# Design review: a minibinder against NleH

The target is the type III secretion effector NleH from Enterobacteriaceae.

Target sequence: MQLLAGNVIGKGGNAVVYEDAEDATKVLKMFTTSQSNEEVTNEVRCFNQYYGAGSAEKIYGDNGDIIGIRMNKINGESLFNISSLPVQAEHAIYDMFDRLEQKGILFIDTTETNVLYDRVRNEFNPIDISSYNVSDRSWSESQIMQSYHGGKQDLISVVLSKI

Starting binder sequence: GPSKPFVKNFKKFLKNLLREMGLTEENIDKLISAVEKVLEDFAEGKVTPDEFDEVAEEFDKRAEELQERQRRQ

A model of the two together, with the target as the first chain:
């Protein structure tokens, strides 16, 4: 499939996100710097693990390098851009972490720019999903869980501060 | 990579723990500043888990010492 990028809808430190000109339900996350194959594979795996098989796939350049990720467009407004949340958002942020944990994801990068809030459904939806791996890291499971808990509490506190 | 989020998140965990102990923000900042480099080195694989555990034990002891000093004031 030849990929055609539409309008720019976001920029990060290592990627630009475009609308997919061929499919309005998709976006193209195109890397602006070289990425570790392992990190990209983990991001695609976590996204599919959370949103379902086929939700994300790697984009390969002509030389076989990974140049981006094509993924489902996720509903919501960036939490970074939200100053006021309804009281029910408290349950929604706990529900998001419950869903992530039920799917085996220890969400690493718990920042406002990595989570969208869907007001219609009262749902928080993560968009840059990476997970600690208790089995393959040089860090102990206890150290991983302490770090995970810190990040989780931090993001929950941010949501509560906006209610 | 995960090194920067790990350090950020771990510092948050430590700060919350120290606040639950009743430490002042000034003493919390001092403790966190004292271990920030080791946390960064650990996240980058420059410190073994055993070496990190030794630092963690010393951190806990210092936190308890500061807690006791605050009670006596």
């Amino acid at each position: 499939m030849q990929l055609l990028a539409g309008n720019v809808i976001g920029k990060g430190g290592n990627a630009v996100v475009y609308e997919d000109a061929e499919d309005a339900t998709k976006v193209l996350k195109m890397f602006t710097t070289s990425q570790s194959n392992e990190e990209v594979t983990n991001e695609v795996r976590c996204f599919n693990q959370y949103y379902g098989a086929g939700s994300a796939e790697k984009i390969y350049g002509d030389n076989g390098d990974i140049i981006g990720i094509r993924m489902n467009k996720i509903n919501g407004e960036s939490l970074f851009n939200i100053s006021s949340l309804p009281v029910q958002a408290e349950h929604a942020i706990y529900d998001m972490f419950d869903r992530l944990e039920q799917k085996g994801i220890l969400f690493i990068d718990t920042t406002e720019t990595n989570v969208l809030y869907d007001r219609v459904r009262n749902e928080f939806n993560p968009i840059d999903i990476s997970s600690y791996n208790v089995s393959d890291r040089s860090w102990s499971e206890s150290q991983i869980m302490q770090s995970y808990h810190g990040g989780k509490q931090d993001l929950i506190s941010v949501v509560l501060s906006k209610i | 990579g995960p090194s920067k989020p790990f350090v950020k998140n771990f510092k948050k965990f430590l700060k919350n723990l120290l606040r639950e102990m009743g430490l002042t923000e000034e003493n919390i900042d001092k403790l966190i500043s004292a271990v920030e480099k080791v946390l960064e080195d650990f996240a980058e694989g420059k410190v073994t888990p055993d070496e990190f555990d030794e630092v963690a034990e010393e951190f806990d002891k210092r936190a308890e010492e500061l807690q006791e000093r605050q009670r006596r004031q």

Every structure here is modelled, and every binding outcome is a prediction drawn from those models rather than a measurement.

## 1. Pro2 to Arg and Asn9 to Gly

Binder Pro2, in the opening loop, rests on target Trp139. Binder Asn9, in helix 1, hydrogen-bonds to the target's Tyr132 and Ile108 backbone and lies against Ser147 and Gly151. The candidate comes out far behind the starting baseline in the prediction, with no reliable placement on the target. Both edits probably add flexibility while removing contacts, but their effects cannot be separated here.

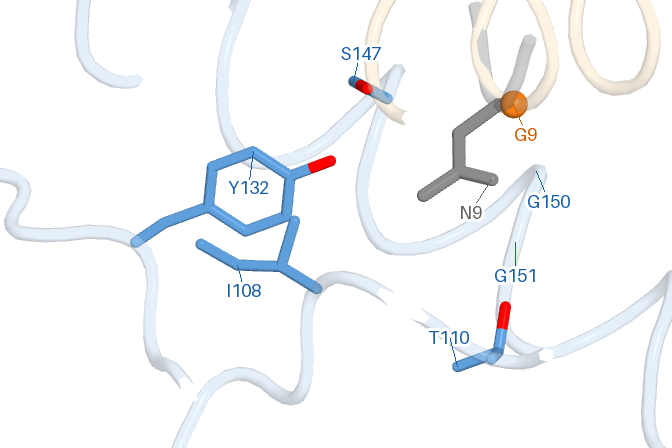
Asn9 to Gly overlaid on the baseline pose, with the old side chain gray, the new residue orange and target residues, including Ile108 and Tyr132, blue. The close-ups each come from a single predicted structure, whose polar contacts are dashed; the discussion ignores those that don't recur across predictions.

## 2. Phe13 to Leu and Phe42 to Met

Binder Phe13, in helix 1, leans on target Gln146, while Phe42, in helix 2, meets target Trp139 and Gln143. The result is a large predicted loss, and the complex no longer models convincingly. Both replacements are hydrophobic, which suggests that ring shape or size matters at one or both sites.

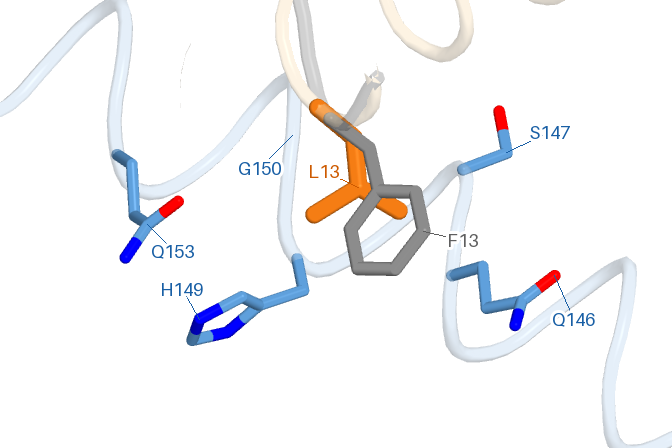
Phe13 to Leu on the baseline pose, near target Gln146 and Gly150.

## 3. Phe10 to Ala

From binder helix 1, Phe10 lies across the target helix at Gln143, Gln146 and Ser147. Trimming it to alanine is predicted to be strongly deleterious. No dependable pose emerges, probably because a methyl group cannot cover the surface that the ring does.

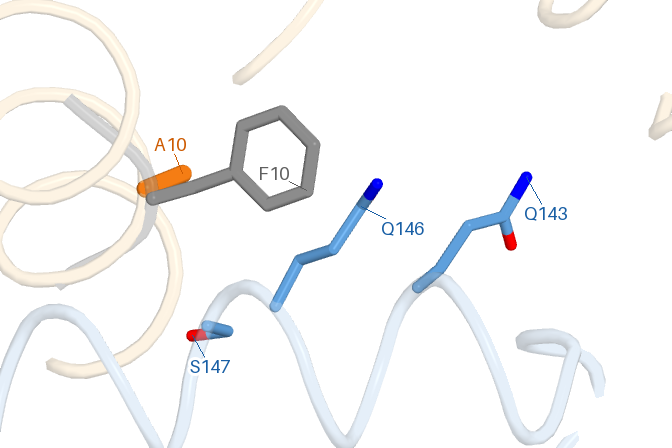
Phe10 to Ala on the baseline pose, facing target Gln143, Gln146 and Ser147.

## 4. Phe6 to Pro and Ala43 to Phe

Binder Phe6, in helix 1, contacts target Trp139, Gln143 and Ser147, and its backbone hydrogen-bonds to that serine. Binder Ala43, in helix 2, grazes target Trp139. This candidate is predicted to bind far more weakly, and its position is uncertain. Proline removes both a ring and a backbone hydrogen-bond donor, while the added phenylalanine may crowd the tryptophan, so either edit could contribute.

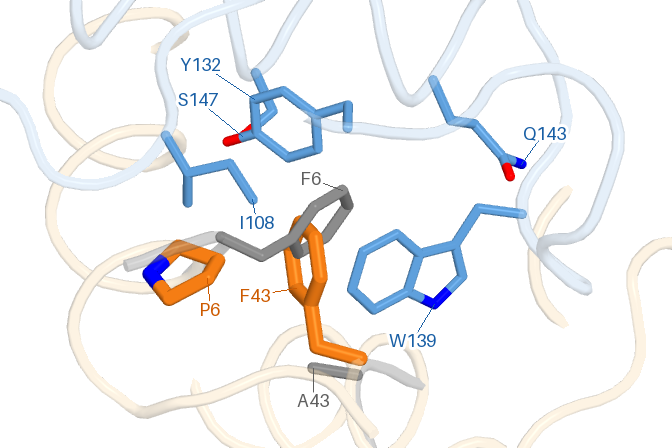
Phe6 to Pro and Ala43 to Phe on the baseline pose, with target Trp139, Gln143 and Ser147.

## 5. Phe10 to His

Histidine replaces the binder ring that covers target Gln143, Gln146 and Ser147. The prediction puts it far behind the baseline, without a trustworthy pose. Aromatic character alone seems insufficient, perhaps because histidine is smaller and more polar than phenylalanine.

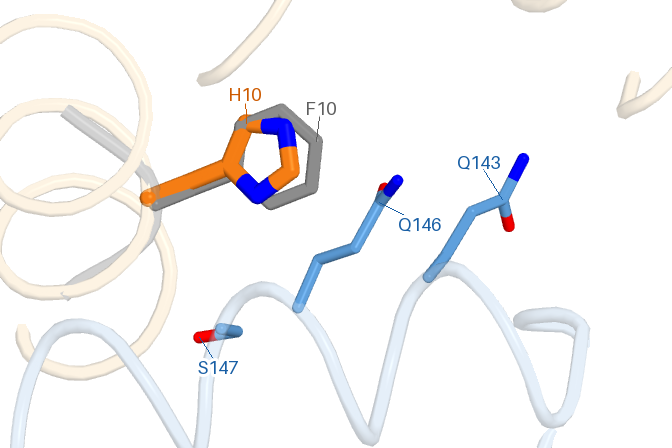
Phe10 to His on the baseline pose, beside target Gln143, Gln146 and Ser147.

## 6. Asn9 to Leu

Binder Asn9, which bridges the target's Ile108 backbone and Tyr132, becomes a nonpolar residue of similar size. A large predicted loss follows, with no settled binding mode. Leucine cannot form the amide's hydrogen bonds, and its methyl groups may fit poorly near target Ser147 and Gly151.

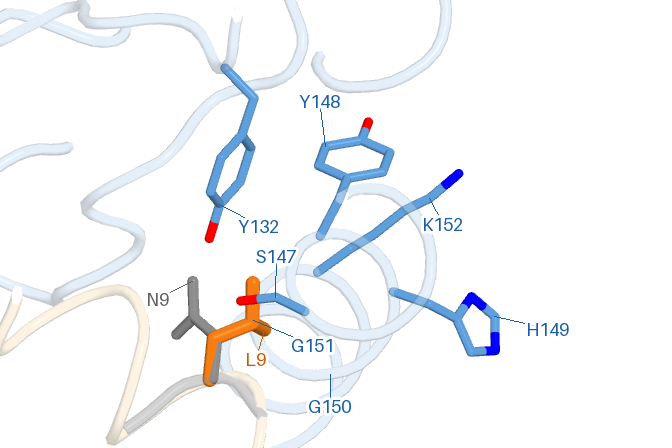
Asn9 to Leu on the baseline pose, among target Tyr132, Ser147 and Gly151.

## 7. Asn9 to Gly

This single edit removes the binder side chain that bonds to target Ile108 and Tyr132. It is predicted to be strongly deleterious, and the binder cannot be placed reliably. In this baseline, losing those bonds, perhaps along with some helix stability, appears sufficient to upset the interface without candidate 1's edit at Pro2.

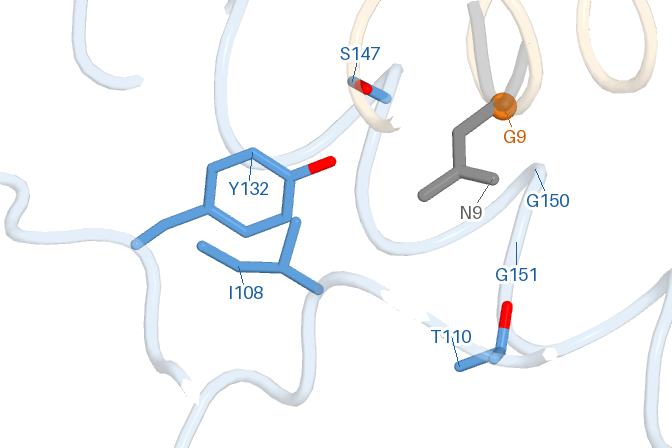
Asn9 to Gly on the baseline pose, with target Ile108, Tyr132 and Ser147.

## 8. Lys12 to Arg and Phe13 to Lys

In binder helix 1, Lys12 runs along target Gly150 and forms a salt bridge with target Asp154, while Phe13 touches target Gln146. The pair comes out far behind in the prediction and yields no credible complex. Trading a ring for a flexible, charged chain is the more drastic change and the likelier cause, though neither edit is isolated here.

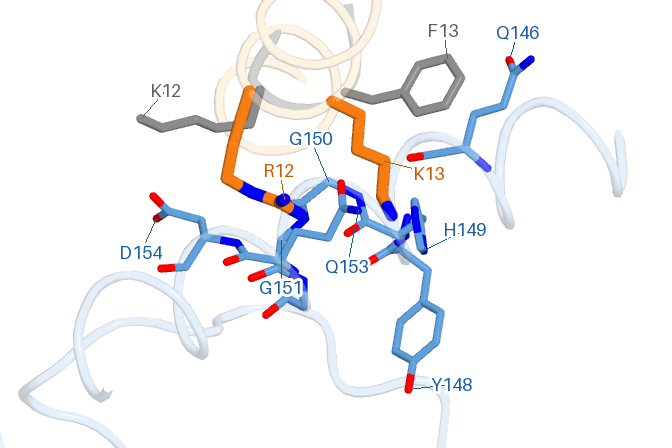
Lys12 to Arg and Phe13 to Lys on the baseline pose, near target Gln146, Gly150 and Asp154.

## 9. Phe13 to Ile

The binder ring on target Gln146 gives way to a branched aliphatic side chain. Predicted binding is much weaker, and no clear pose remains. Isoleucine may lack the reach and flat face that suit this site, a reading consistent with the candidates carrying leucine and lysine there.

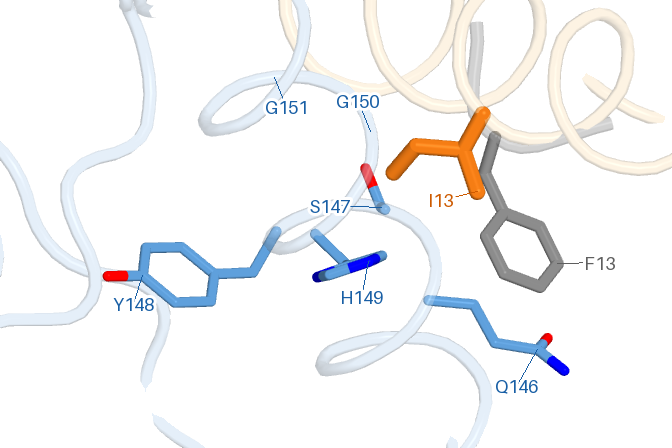
Phe13 to Ile on the baseline pose, opposite target Gln146 and Gly150.

## 10. Phe10 to Tyr

This edit adds a hydroxyl to the binder ring over target Gln143, Gln146 and Ser147. It comes out ahead in the prediction and replaces the starting design as the baseline. Tyr10 retains the packing and adds a hydrogen bond to target Gln146. Unlike alanine or histidine, it keeps the full six-membered ring while offering the glutamine a polar partner, which probably explains the gain.

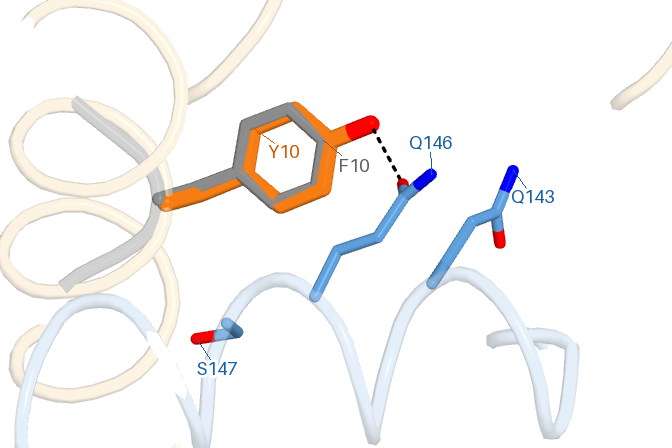
Phe10 to Tyr with target Gln143, Gln146 and Ser147.

## 11. Ser3 to Gly and Phe13 to Tyr

Binder Ser3, in the opening loop, only brushes target Trp139, and Phe13 rests on target Gln146. Together the edits give a predicted loss and are dropped.

Gly3 has no lasting target contact, while Tyr13 hydrogen-bonds to target Gln146. Binder Lys8 gains a salt bridge with target Asp154 and binder Pro49 reaches target Ser138 and Trp139, but Phe6 loses target Gln143. These contacts do not clearly explain the loss, though a looser loop may contribute.

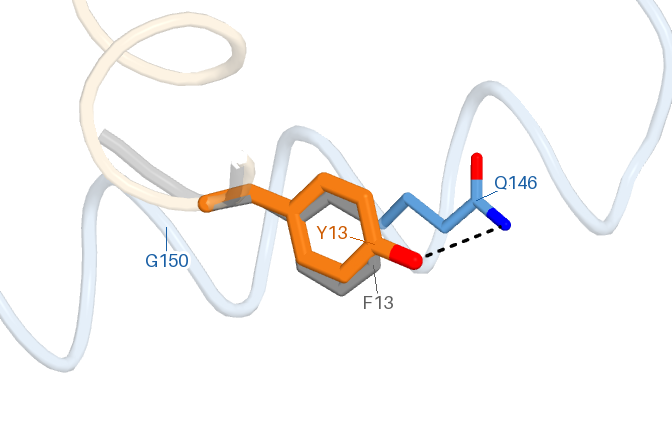
Phe13 to Tyr beside target Gln146 and Gly150.

## 12. Asn9 to Gly and Phe13 to Tyr

The binder gives up the amide that bonds to target Ile108 and Tyr132 and gains a hydroxyl on the ring at target Gln146. The combination is predicted to be neutral, so the baseline stands.

Gly9 merely skims the target helix, Tyr13 hydrogen-bonds to target Gln146, and the backbone of binder Phe6 bonds to target Tyr132. The contrast with candidate 7 suggests that Tyr10, Tyr13 or the new backbone bond offsets the missing asparagine. An edit's cost can depend on the sequence around it.

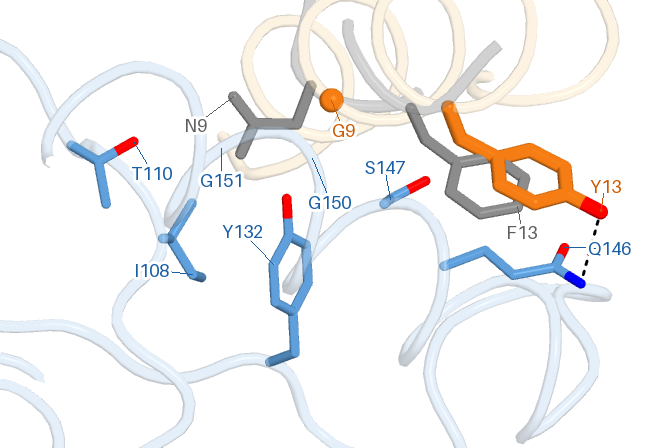
Asn9 to Gly and Phe13 to Tyr with target Ile108, Tyr132 and Gln146.

## 13. Lys8 to Tyr

In the current baseline, Lys8 of binder helix 1 makes only glancing contact with target Thr110 and Thr111. Tyrosine brings a large predicted loss and leaves the pose unresolved. Such light contacts do not account for this. The lysine pairs with target Asp154 in some other models, so its charge may matter, or the ring may be too bulky.

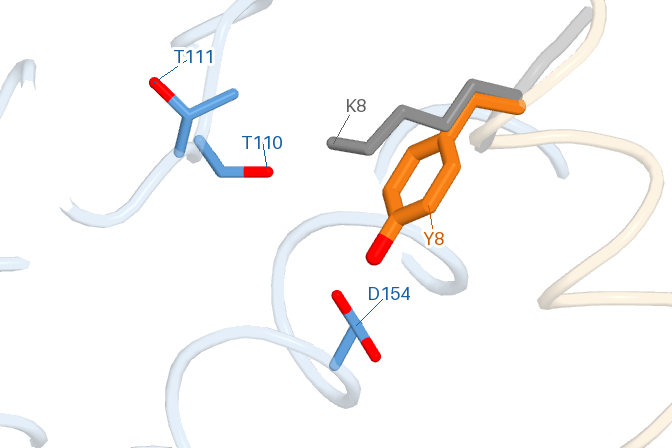
Lys8 to Tyr on the baseline pose, near target Thr110, Thr111 and Asp154.

## 14. Ala43 to Phe

Binder Ala43 sits against target Trp139 in this baseline. Enlarging it is predicted to be deleterious, and alanine stays. Phe43 still touches the tryptophan, but binder Pro2 no longer does, suggesting that the new ring displaces an existing contact.

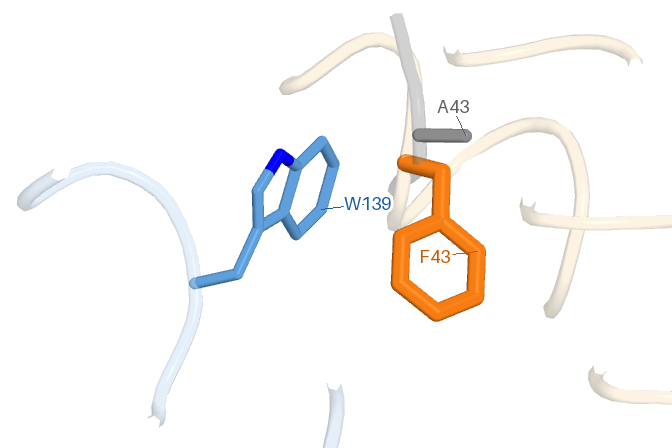
Ala43 to Phe next to target Trp139.

## 15. Asn9 to Ile and Asn16 to His

Binder Asn9 bonds to target Ile108 and Tyr132, while Asn16, further along helix 1, just reaches target Gln153. The candidate falls far behind in the prediction, with no well-defined placement. As with leucine, nonpolar bulk at position 9 is a plausible cause, although His16 may share the responsibility.

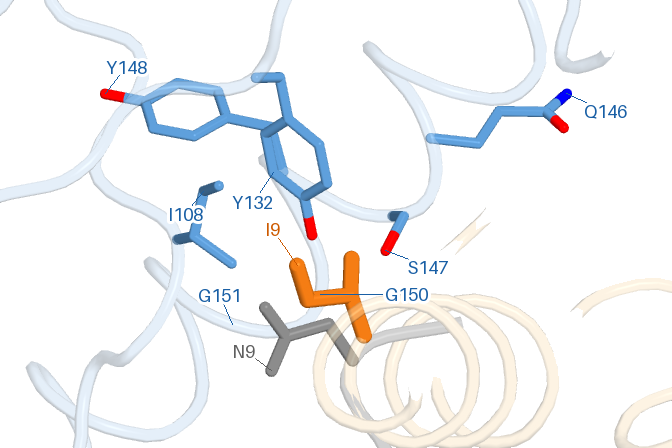
Asn9 to Ile on the baseline pose, among target Ile108, Tyr132 and Ser147.

## 16. Phe13 to Tyr and Phe52 to Leu

Binder Phe13 lies on target Gln146, and Phe52, in helix 3, makes marginal contact with target Gln143. This candidate is predicted to bind far more tightly, and both edits enter the baseline.

Tyr13 adds a hydrogen bond to target Gln146, while Leu52 remains at the fringe of target Gln143. Binder Pro2 gains target Ser138, Pro49 settles on target Ser138 and Trp139, and Phe42 loses target Gln143. The smaller leucine may let helix 3 sit closer to the target loop. Tyr13 brings no net gain with its partners in candidates 11 and 12, and Leu52 is not tested alone, so the credit belongs to the pair.

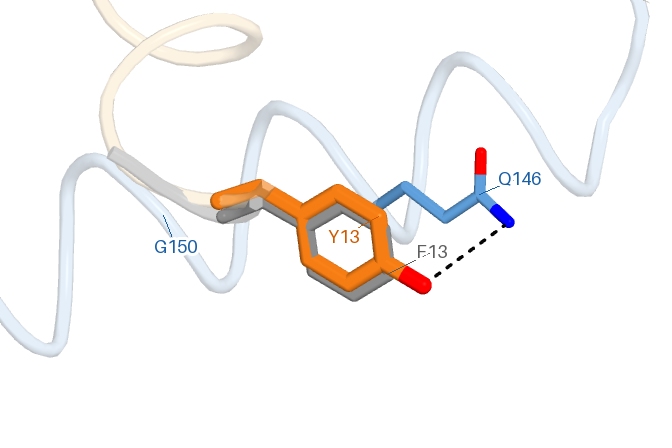
Phe13 to Tyr with target Gln146 and Gly150.

## 17. Phe6 to Leu and Tyr13 to Phe

Binder Phe6 now nestles among target Tyr132, Trp139, Gln143, Ile144 and Ser147, and Tyr13 hydrogen-bonds to target Gln146. The edits produce a large predicted loss, and neither is kept.

Leu6 retains target Tyr132, Trp139 and the backbone bond to Ser147 but gives up its packing on the target helix. Phe13 touches target Gln146 without a hydrogen bond. The binder shifts: its Tyr10 and Ala43 meet target Trp139 and Phe42 regains target Gln143, while Pro2 leaves the target loop and Pro49 loses target Ser138. Reduced packing and the missing hydroxyl may both contribute.

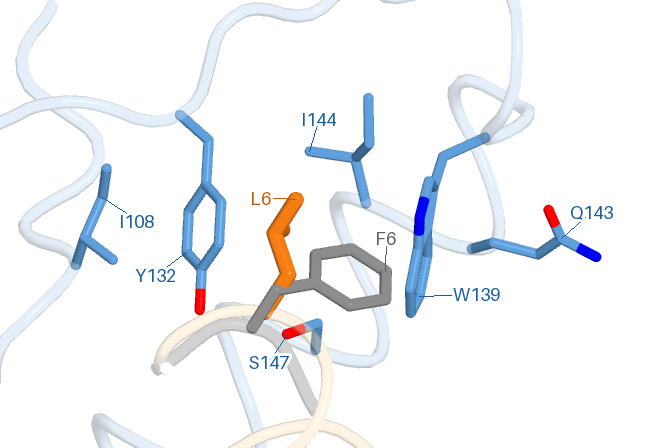
Phe6 to Leu among target Tyr132, Trp139, Gln143, Ile144 and Ser147.

## 18. Lys12 to Arg

Binder Lys12 lies against target Gly150 and Asp154, forming a salt bridge with the latter. Arginine is predicted to be beneficial and is carried forward. It preserves those contacts and adds a hydrogen bond to target Ser157. Binder Pro5 gains target Asp109 and Lys8 pairs with target Asp154, while Phe6 loses target Tyr132.

The broader guanidinium group likely helps by engaging the aspartate and serine together. This points to Lys13 as the liability in candidate 8, although the baselines differ.

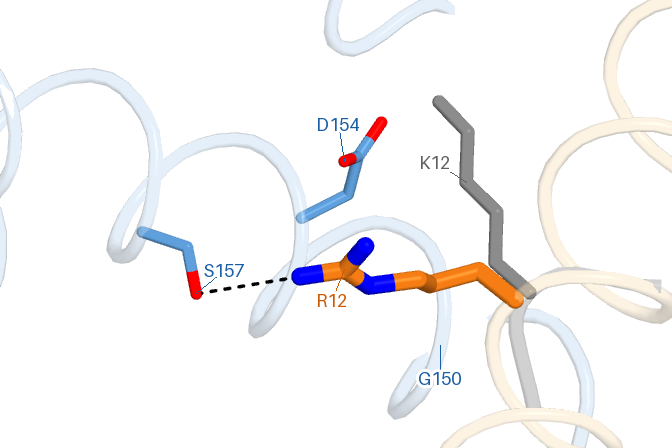
Lys12 to Arg with target Gly150, Asp154 and Ser157.

## The resulting design and what the predictions favor

Candidate 18 is the best design overall and comes out far ahead of the start in the prediction. It carries Phe10 to Tyr, Lys12 to Arg, Phe13 to Tyr and Phe52 to Leu, and its interface is modelled with confidence.

Final binder sequence: GPSKPFVKNYKRYLKNLLREMGLTEENIDKLISAVEKVLEDFAEGKVTPDELDEVAEEFDKRAEELQERQRRQ

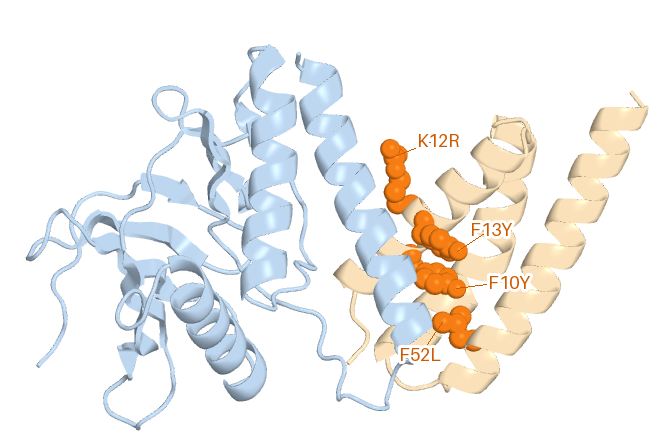
The whole final complex, with the target pale blue, the binder pale orange and the side chains that differ from the start as orange spheres.

The predictions favor an interface carried by binder helix 1, with six-membered aromatic rings at positions 6, 10 and 13. Phe6 spans target Trp139, Gln143 and Ser147, and Tyr10 both covers and hydrogen-bonds to target Gln146. Tyr13 is favored in combination with Leu52, though in the final model it packs against that glutamine without its earlier hydrogen bond.

Around these rings, the favored side chains are polar or positive. Binder Asn9 supplies a compact amide for target Tyr132 and the Ile108 backbone, Lys8 and Arg12 meet target Asp154, and the arginine also reaches target Ser157. Binder Pro2, Phe42 and Pro49 surround target Trp139, although their separate contributions are untested.

The predictions argue against smaller or nonaromatic replacements for the helix 1 rings, bulky nonpolar residues at position 9, tyrosine at position 8 and phenylalanine at position 43. Glycine at position 9 is tolerated only in the candidate with tyrosines at both 10 and 13. The single edits that yield predicted gains keep a residue's existing contacts and add a hydrogen bond to a nearby polar side chain on the target.